# Tuning a minibinder around an aromatic site on a pyrophosphatase-like protein

A phenylalanine on one of the target's strands is the landmark of this site, with an aspartate two residues along and a helix alongside. The target is a thiamine biosynthesis ATP pyrophosphatase-like protein from Nitrososphaerota, and the binder is a helical minibinder of 68 residues. All structures and outcomes here were computed, with no assay behind them.

Target sequence: MVEKTVLVVFPSIYSLNKINSLETNIKKILKINNQHHGDLRKNESLIIIEADDPVLASSAVNLLFGIEKITIAKEVDSDFDTVLAAITNTTLSLLVKGEKFHIKIDGKTRNFLAKDLEITAMSSLIDKVSHLGAKPGSESDHDRQVYVYLTDTHAYVCIFVDKGLGGIPYNSQRSEILCCVYDELSAISCLQTIKMGFDVKILVCYRSEPDLLKLVKIVNKILPHMIEENQSIRICKIKGIANVFTRIITITQILTSIASKEKIGRVSLGISPMIFPASFCEHNANLVLQNKIIPWFALSGIDSEIFENAKKMGLEKYISSLDELCRNHPNNRKINTSETMKYVKDVLKTCKIITITVGSKNIHDIIDSLKSNH

Starting binder: MSPNYVLKREMRILKQINGSYKKVAKKYEKLLDEFENGDYSEEEEEKLEKKFKKIMKEIRRKLRKFLF

Predicted complex (target, then binder):
């Protein structure tokens, strides 16, 4: 019996037609994080990875979008007695005295019925764990679940199961998009844009040095999901605009100007008609469209994944702030685009490009680099 | 990968692998969230980093024992 500890990557449903991009991203993130591994193997739609350090390798891979689930598992031949032994041995090694255990079996094999395996495994385990005071549980009532995935050739008895980030493999759309991070909501929008598989370029628009420190800290939490060891970030200073809606309009003009000059066909707007007045969102979209650039709204749908992403960045507490922002009425005065474009041109002259090493802990070094270039 | 991300993930793995570590892992995850969001002097940060390095070494030892 051959038993190997492997990573099992379950691609998201939206990644199935982009598997080559996901495989490329896996190899790259493992290399960037110095994780030695064997060749990637495919089994059905699954990607199987033999890594020297399964814990660190799975941690690196779980930074990627395009994954529904990743597991650390024992890979065994899809033979009834072999899989049964693997389940029993794994469960016995994981159980603590007094726990309720449950065996969950997904997938299928032509070699045997999953239900026969489930019944036999539960019966065998009850006999072997009675001395520990452990007892059978159910799907809805357990302390410990052992997840098993069956295929025709192999079975995967999972030691650890982790939810992936979902979405689409980064840069699998092969289309550039420019995002601006200027507040917490726009940062969530930027992460959602990355999740949708675009080649994302990041602009930071800050108002003051404390604001810059905050925004760079947030961006540093986003960058690991973009897979590059070093990332180029555009940084511009904006001040003298008290009204937040006017400031967002100005940022939209800055985005559009940069995208036009750099021939980037899309901009991602950090606003949403679900949060902001529809007329305000339409106004910003029209500013982008006037330059033959596609405006894109990453927050056009708000679901549990947006809140999960916000939690990962420490931003979920701003939900009440969003409600108050939506109550602020936009300034209805007509804005002369020639006058605002002069201001935008002046701001663009102050823009700097910096390179951030992904995973840097010392944000002050980044800030000091900006100061020294004055 | 940042050390804080790695430590949080290793603690989640440890919690799933052995229930006797579940309470300890949850305690350290809470401490890490507090430290990640707190403002500390440079001196306090150095002491915290040394403490986390010791925790990482212990957690890594337990995980290796389980996975091998």
């Amino acid at each position: 019996m051959v038993e190997k500890t492997v990573l099992v990557v379950f691609p998201s449903i939206y990644s199935l037609n982009k598997i080559n991009s996901l495989e490329t991203n896996i190899k790259k993130i493992l290399k960037i994080n110095n994780q030695h591994h064997g060749d990637l193997r495919k089994n059905e739609s699954l990607i199987i990875i033999e890594a020297d350090d399964p814990v660190l390798a799975s941690s690196a891979v779980n930074l990627l979008f395009g994954i529904e689930k990743i597991t650390i598992a024992k890979e065994v031949d899809s033979d009834f007695d072999t899989v049964l032994a693997a389940i029993t041995n794994t469960t016995l090694s994981l159980l603590v005295k007094g726990e309720k255990f449950h065996i969950k079996i997904d997938g299928k094999t032509r070699n045997f019925l999953a239900k026969d395996l489930e019944i036999t495994a539960m019966s065998s385990l009850i006999d072997k764990v009675s001395h520990l005071g452990a007892k059978p549980g159910s799907e809805s009532d357990h302390d410990r679940q052992v997840y098993v995935y069956l295929t025709d050739t192999h079975a995967y008895v999972c030691i650890f199961v982790d939810k992936g980030l979902g979405g689409i493999p980064y840069n699998s759309q092969r289309s550039e998009i420019l995002c601006c991070v200027y507040d917490e909501l726009s940062a969530i929008s930027c992460l959602q844009t990355i999740k949708m598989g675009f080649d994302v370029k990041i602009l930071v628009c800050y108002r003051s040095e404390p604001d810059l420190l905050k925004l760079v800290k947030i961006v540093n939490k986003i960058l690991p999901h973009m897979i590059e060891e070093n990332q180029s970030i555009r940084i511009c200073k904006i001040k003298g605009i008290a009204n937040v809606f006017t400031r967002i309009i100005t940022i939209t003009q800055i985005l559009t100007s940069i995208a036009s000059k750099e021939k980037i066909g899309r901009v991602s707007l950090g606003i949403s008609p679900m949060i902001f007045p529809a007329s305000f969102c339409e106004h910003n979209a029209n500013l982008v469209l006037q330059n033959k650039i596609i405006p894109w709204f990453a927050l056009s749908g708000i679901d549990s994944e947006i809140f999960e992403n916000a939690k990962k960045m420490g931003l979920e507490k701003y939900i009440s702030s969003l409600d108050e922002l939506c109550r602020n009425h936009p300034n209805n005065r007509k804005i002369n685009t020639s006058e605002t474009m002069k201001y935008v041109k002046d701001v663009l002259k102050t823009c700097k490009i910096i390179t951030i090493t992904v995973g840097s802990k010392n944000i002050h070094d980044i800030i000091d680099s900006l100061k020294s270039n004055h | 990968m940042s050390p804080n991300y790695v430590l949080k993930r290793e603690m989640r793995i440890l919690k799933q692998i052995n229930g006797s570590y579940k309470k300890v892992a949850k305690k350290y995850e809470k401490l890490l969230d507090e430290f990640e969001n707190g403002d500390y002097s440079e001196e306090e940060e150095e002491k915290l980093e040394k403490k986390f390095k010791k925790i990482m070494k212990e957690i890594r030892r337990k995980l290796r024992k389980f996975l091998f």

## The first helix and the loop after it

Design 1 changed the binder's Tyr5 to Glu, Ile13 to Asn and Leu63 to Phe, and predicted affinity decreased sharply. Tyr5 had hydrogen-bonded to the backbone of target Ser59 and lain against target Leu63. Ile13 had covered target Val55 and Phe160, the landmark ring, while binder Leu63 also met Val55. The mutant could not be placed reliably, but putting polar groups on these greasy surfaces is a plausible cause.

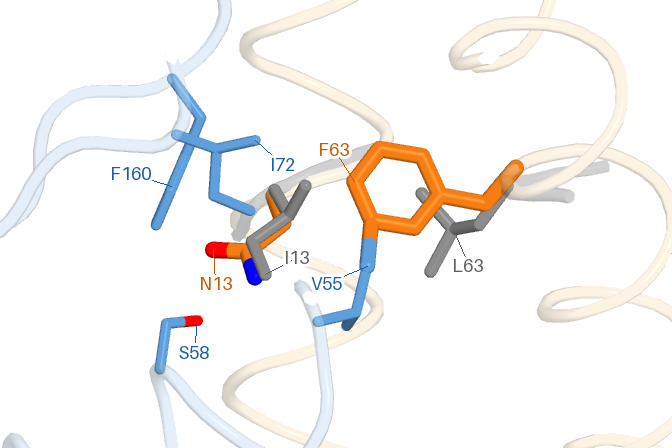
Ile13 to Asn and Leu63 to Phe near target Val55 and Phe160, with old side chains gray, new ones orange and target residues blue. Each close-up shows one of several predicted models, with close polar atoms joined by dashes; the discussion ignores those that don't recur across predictions.

Design 2 took the starting binder's Arg9 to Ile and Ile13 to Val. Again the decrease in predicted affinity was large. Arg9 had hydrogen-bonded to target Ser58 and Ser59, leaned on Phe160 and formed a salt bridge with Asp162. No dependable complex emerged. Isoleucine cannot make those polar bonds, and valine offers the target's ring less surface, so either loss may have mattered.

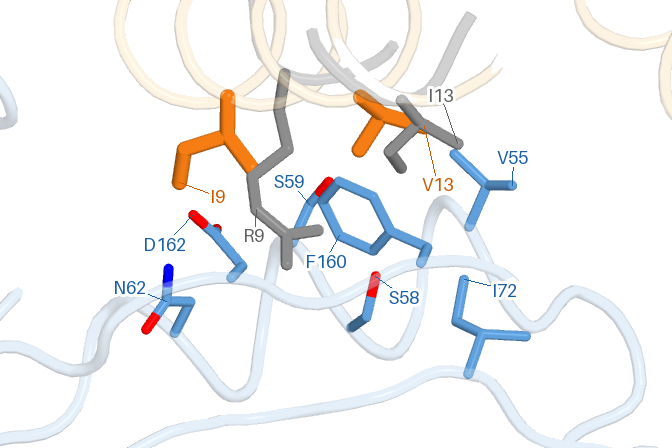
Arg9 to Ile and Ile13 to Val beside target Val55, Ser58, Ser59, Phe160 and Asp162.

With Ile17 to Phe and Asn18 to Trp, design 3 showed decreased predicted affinity. Binder Ile17 had fitted against target Leu94 and Ile159, and Asn18 had only grazed Leu94, Val96 and Arg144. Two large rings may have crowded this corner, though the binding mode was too uncertain to tell.

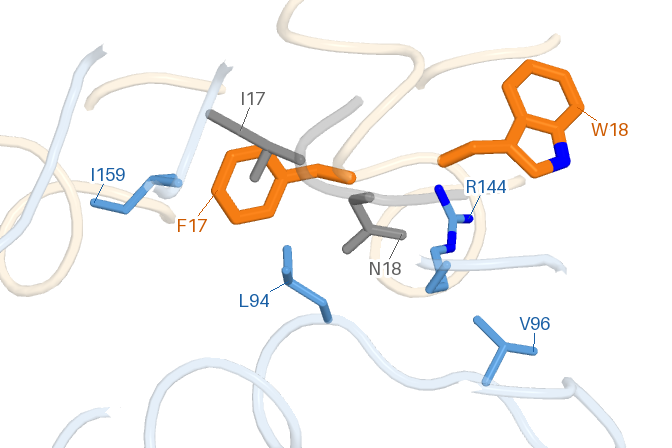
Ile17 to Phe and Asn18 to Trp near target Leu94, Val96, Arg144 and Ile159.

Design 4 combined Tyr5 to Thr, Glu10 to Phe and Lys15 to Gln, which lowered predicted affinity. Thr5 hardly reached target Ser59, giving up the tyrosine's hydrogen bond and packing, and binder Arg9 lost its own bond to that serine. Phe10 rested on target Val55 as the glutamate had, and position 15 stayed marginal. The shortened side chain at 5 seems the likeliest cause.

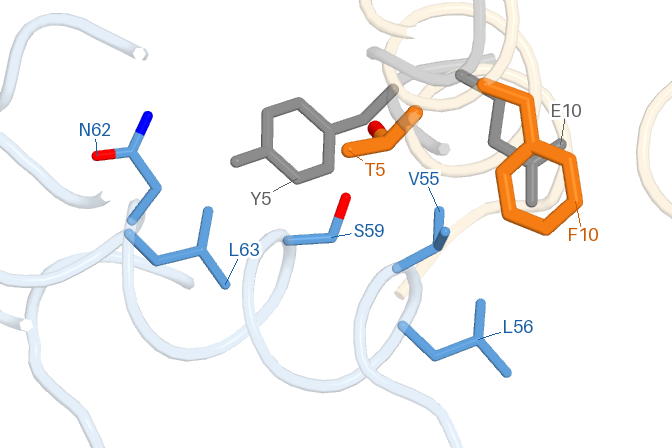
Tyr5 to Thr and Glu10 to Phe beside target Val55, Ser59 and Leu63.

Design 5 carried Tyr5 to Arg, Gln16 to Val and Ser20 to Val. Predicted affinity fell steeply, and the complex could not be modelled with confidence. Besides the tyrosine's contacts, this put at risk Gln16's packing on target Phe160 and its hydrogen bonds with target Arg144 and Val161. Ser20 had merely brushed target Val96. The starting binder remained the current lead.

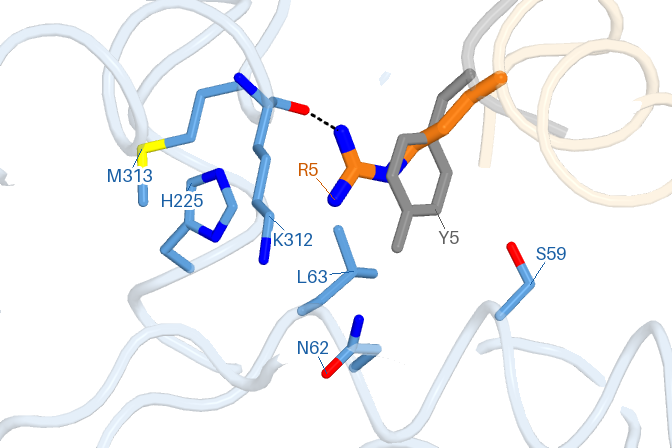
Tyr5 to Arg near target Ser59, Asn62 and Leu63.

## The third helix and the edges of the interface

Design 6 changed Glu42 to Arg and Glu45 to Thr, and predicted affinity increased. Neither glutamate had held a steady contact. Arg42 formed salt bridges with target Asp365 and Asp368, and packed and hydrogen-bonded with His364. Thr45 lay against target Asn362 and His364, bonding to the latter, while binder Tyr40 and Glu49 gained hydrogen bonds nearby. Removing two negative charges near an acidic patch probably helped this second surface engage. This became the current lead.

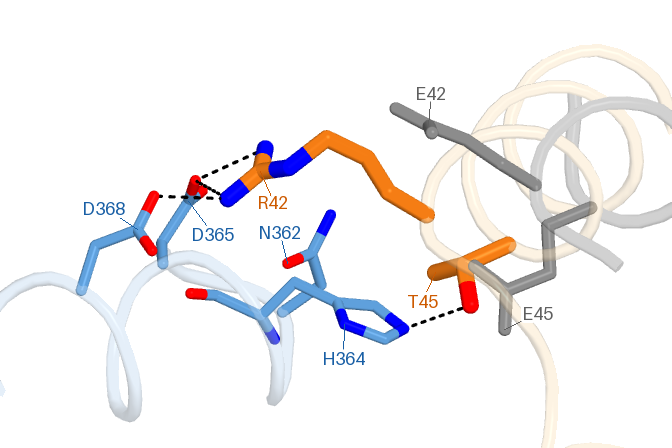
Glu42 to Arg and Glu45 to Thr facing target Asn362, His364, Asp365 and Asp368.

In design 7, Glu46 to Asp, Lys62 to Ile and Leu67 to Val left predicted affinity about level with the current lead. Val67 traded target Ile159 for Pro54 and Val55, adding a backbone hydrogen bond to target Thr5. Asp46 just skimmed target Asn362, Ile62 stayed clear, and binder Thr45 and Glu49 each lost a hydrogen bond. Gains and losses may have cancelled, and the mutations were not kept.

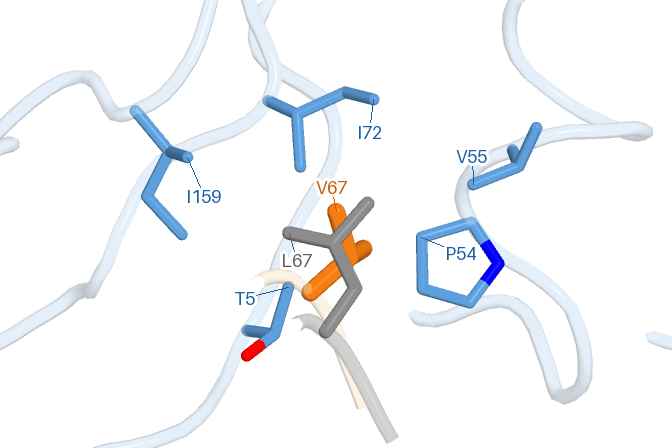
Leu67 to Val among target Thr5, Pro54, Val55 and Ile159.

Design 8 paired Tyr5 to Ile with Asp39 to Arg, and a large decrease in predicted affinity followed. Ile5 still touched target Leu63 but lost Ser59, having no hydroxyl to offer. Binder Asp39 had formed a salt bridge with target Lys217 in the current lead, whereas Arg39 lay on Leu213 instead. Both mutations removed a polar bond, and the arginine may also have been repelled by the lysine.

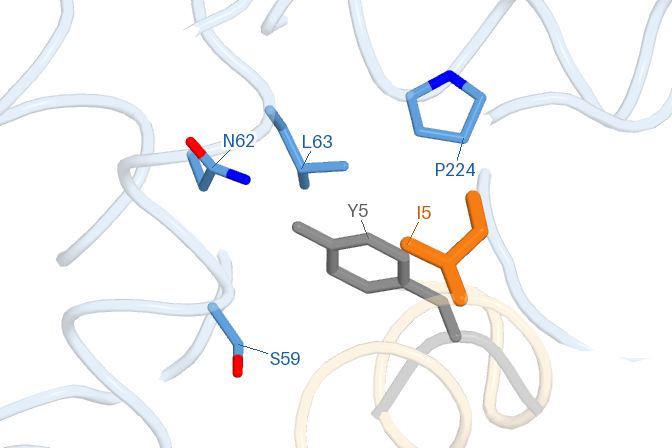
Tyr5 to Ile near target Ser59, Asn62 and Leu63.

## Around the target's strand and neighboring helices

Design 9 made two modest-looking mutations, Arg12 to Lys and Asn18 to Ser. Predicted affinity dropped sharply, with no trustworthy placement of the binder. Arg12 had paired with target Asp162, which lysine could also do, and Asn18 had only grazed target Val96 and Arg144. These contacts do not explain so large a drop.

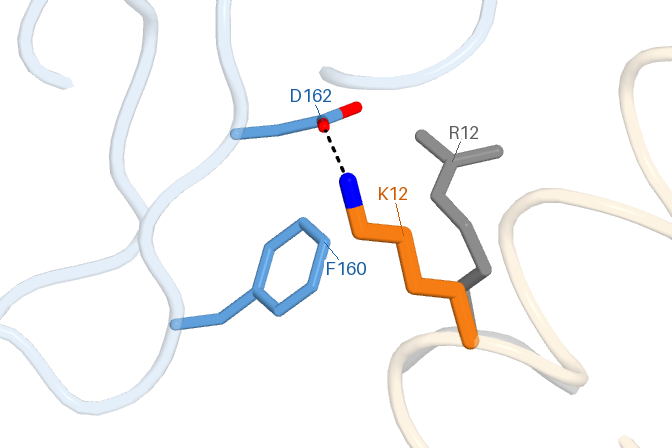
Arg12 to Lys beside target Phe160 and Asp162.

Asn18 to Pro, Glu36 to Asp and Arg60 to Lys gave design 10 a far lower predicted affinity. Pro18 settled against target Leu94 and Val96, but neighboring binder Ile17 lost both Leu94 and Ile159. Lys60 kept the salt bridge to target Asp53, and position 36 remained peripheral. Proline restricts the backbone, so it may have pulled the end of the first helix out of place.

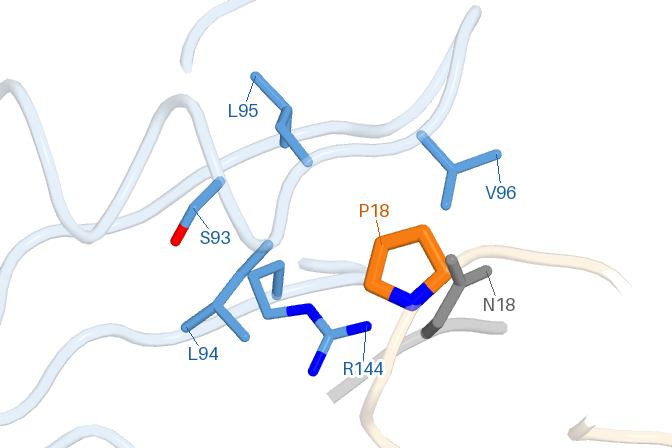
Asn18 to Pro near target Leu94, Val96 and Arg144.

Design 11 changed Glu10 to Ala, Gln16 to Ala and Arg42 to Lys. Predicted affinity was essentially unchanged, and the current lead stayed. Ala10 scarcely met target Val55. Ala16 lost the bond to target Val161 but kept Phe160 packing and its backbone bond to Arg144, which needs no particular side chain. Lys42 retained only a glancing contact with target Asp365. That these losses cost so little suggests the arginine's salt bridges were not the whole reason for design 6's gain.

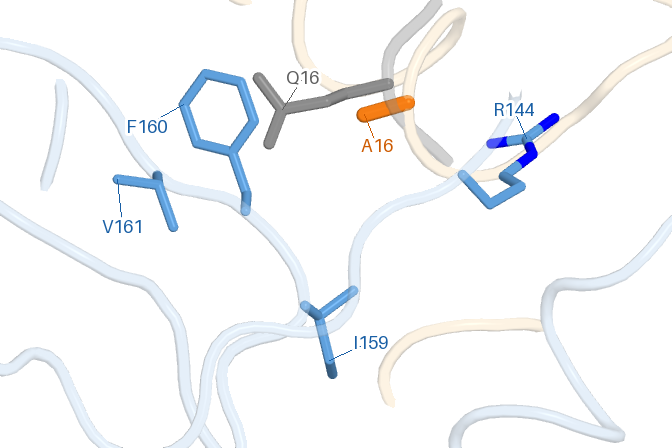
Gln16 to Ala beside target Arg144, Phe160 and Val161.

For design 12, Ile17 to Val, Arg60 to Lys and Phe68 to Asn decreased predicted affinity. Val17 held target Leu94 but no longer reached Ile159. Lys60 lost the salt bridge to target Asp53, and Asn68 gave up the phenylalanine's packing on Asp53 and Pro54. Each shorter side chain shed contact, so the cost may have been shared.

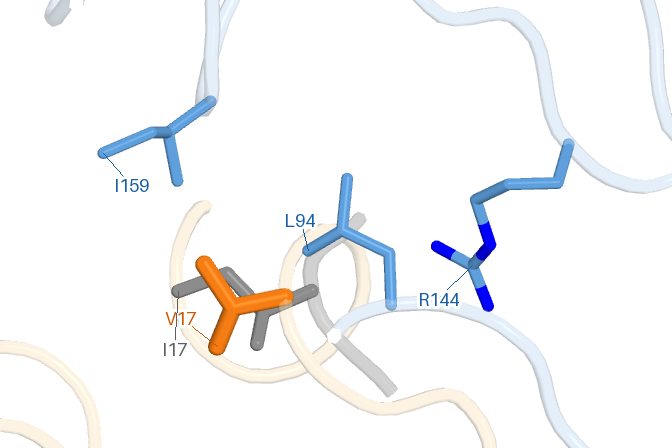
Ile17 to Val near target Leu94 and Ile159.

Design 13 brought together Arg12 to Lys, Leu31 to Glu and Leu48 to Ile. Predicted affinity rose, making this the current lead. Lys12 kept the salt bridge to target Asp162 and added packing against that residue and Phe160, while binder Arg9 shifted from target Ser58 toward Asn62. Positions 31 and 48 made no steady target contact, so any effect of theirs was presumably indirect. Lysine was evidently acceptable at 12 here, casting suspicion on Ser18 in design 9.

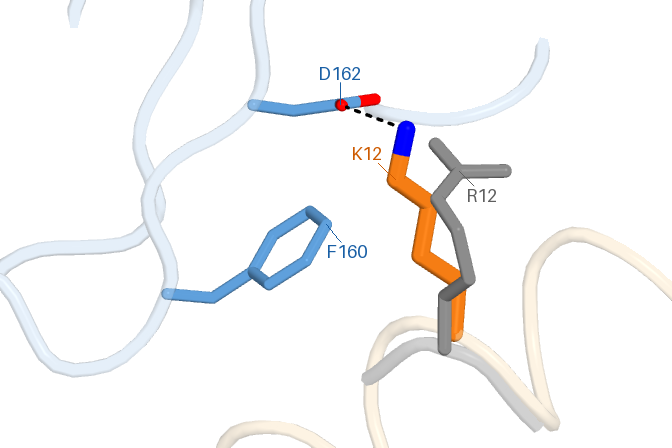
Arg12 to Lys next to target Phe160 and Asp162.

## The binder's two ends and nearby contacts

Design 14 changed Val6 to Ile and Glu46 to Asp, and predicted affinity increased. Ile6 packed on target Leu56 as valine had, with an extra carbon to offer, and binder Met1 joined it there. Asp46 formed a salt bridge with target Lys361, where the glutamate had only brushed Asn362. It had made no such bridge in design 7, so its value may depend on context. Both mutations were carried into the current lead.

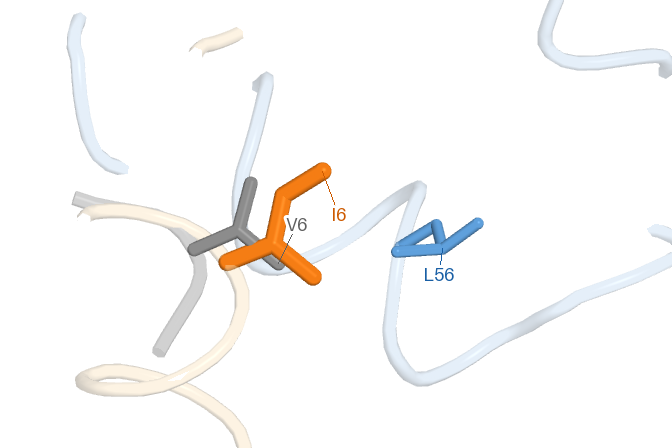
Val6 to Ile against target Leu56.

Design 15 combined Asn18 to Ser with Leu67 to Val, and predicted affinity went down. Val67 kept target Ile159 and added Pro54 and Val55, while Ser18 barely met target Arg144. Farther away, binder Thr45 and Asp46 lost their hold on target Lys361. Since Val67 had appeared in a neutral design and Ser18 in a poor one, the serine is the stronger suspect, perhaps through loop shape.

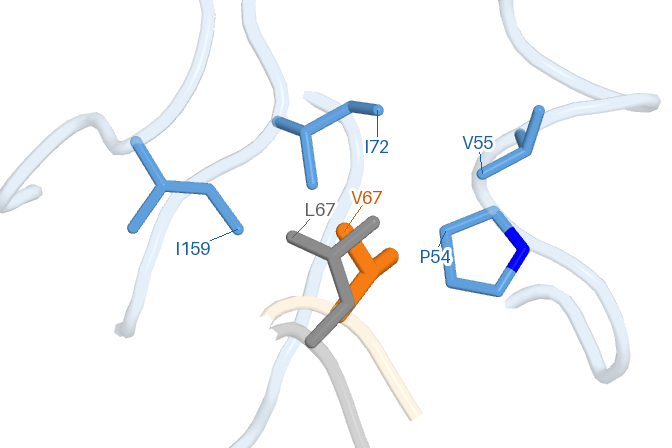
Leu67 to Val beside target Pro54, Val55 and Ile159.

In design 16, Asp39 to Ser, Arg60 to Lys and Phe68 to Tyr also decreased predicted affinity. Tyr68 kept the packing on target Pro54 and Val55 and added a hydrogen bond to Asp53, with which Lys60 still paired. Ser39, however, lost the salt bridge to target Lys217. As in design 8, removing that acid may have been costly, though every design containing Lys60 also fared worse.

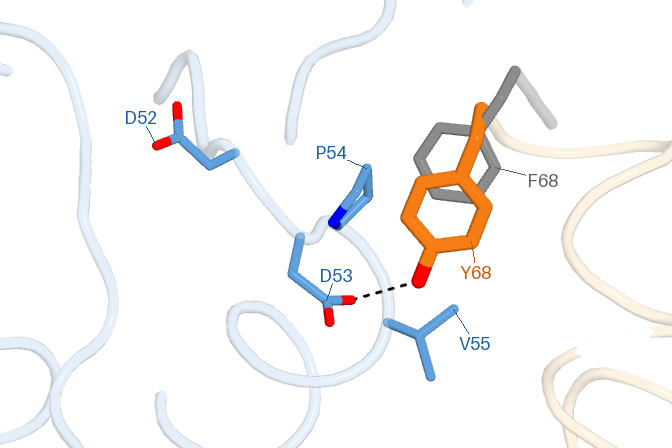
Phe68 to Tyr near target Asp53, Pro54 and Val55.

## The whole interface

Design 14 was the best overall, with a confidently modelled interface and a predicted affinity far above the start. It carried Val6 to Ile, Arg12 to Lys, Leu31 to Glu, Glu42 to Arg, Glu45 to Thr, Glu46 to Asp and Leu48 to Ile.

Final binder: MSPNYILKREMKILKQINGSYKKVAKKYEKELDEFENGDYSREETDKIEKKFKKIMKEIRRKLRKFLF

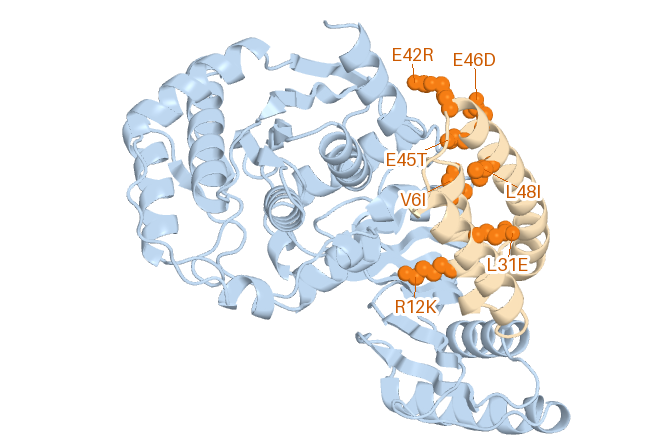
The final complex, with the target pale blue, the binder pale orange and side chains that differ from the start as orange spheres.

Mutations always came in groups, so preferences at single positions are inferences. Along the first helix, the predictions favor Tyr5 against target Ser59 and Leu63, and isoleucines at 6, 13 and 17 to cover target Leu56, Val55, Phe160, Leu94 and Ile159. They also favor positive side chains facing target Asp162, with Arg at binder position 9 and Lys or Arg at 12.

Elsewhere, the predictions favor Asp39 opposite target Lys217, Arg60 opposite target Asp53, and Phe68 over target Pro54. Near target Lys361 to Asp368, they favor a basic residue at binder position 42, Thr45 and Asp46. Binder positions 10 and 16 tolerated alanine, and 62 and 67 looked fairly permissive.

The changes to avoid, on these predictions, are replacing the binder's Tyr5, Arg9 or Asn18, shrinking Ile13 or making it polar, resizing Ile17, and removing the negative charge at 39. Every design that made one of them had lower predicted affinity.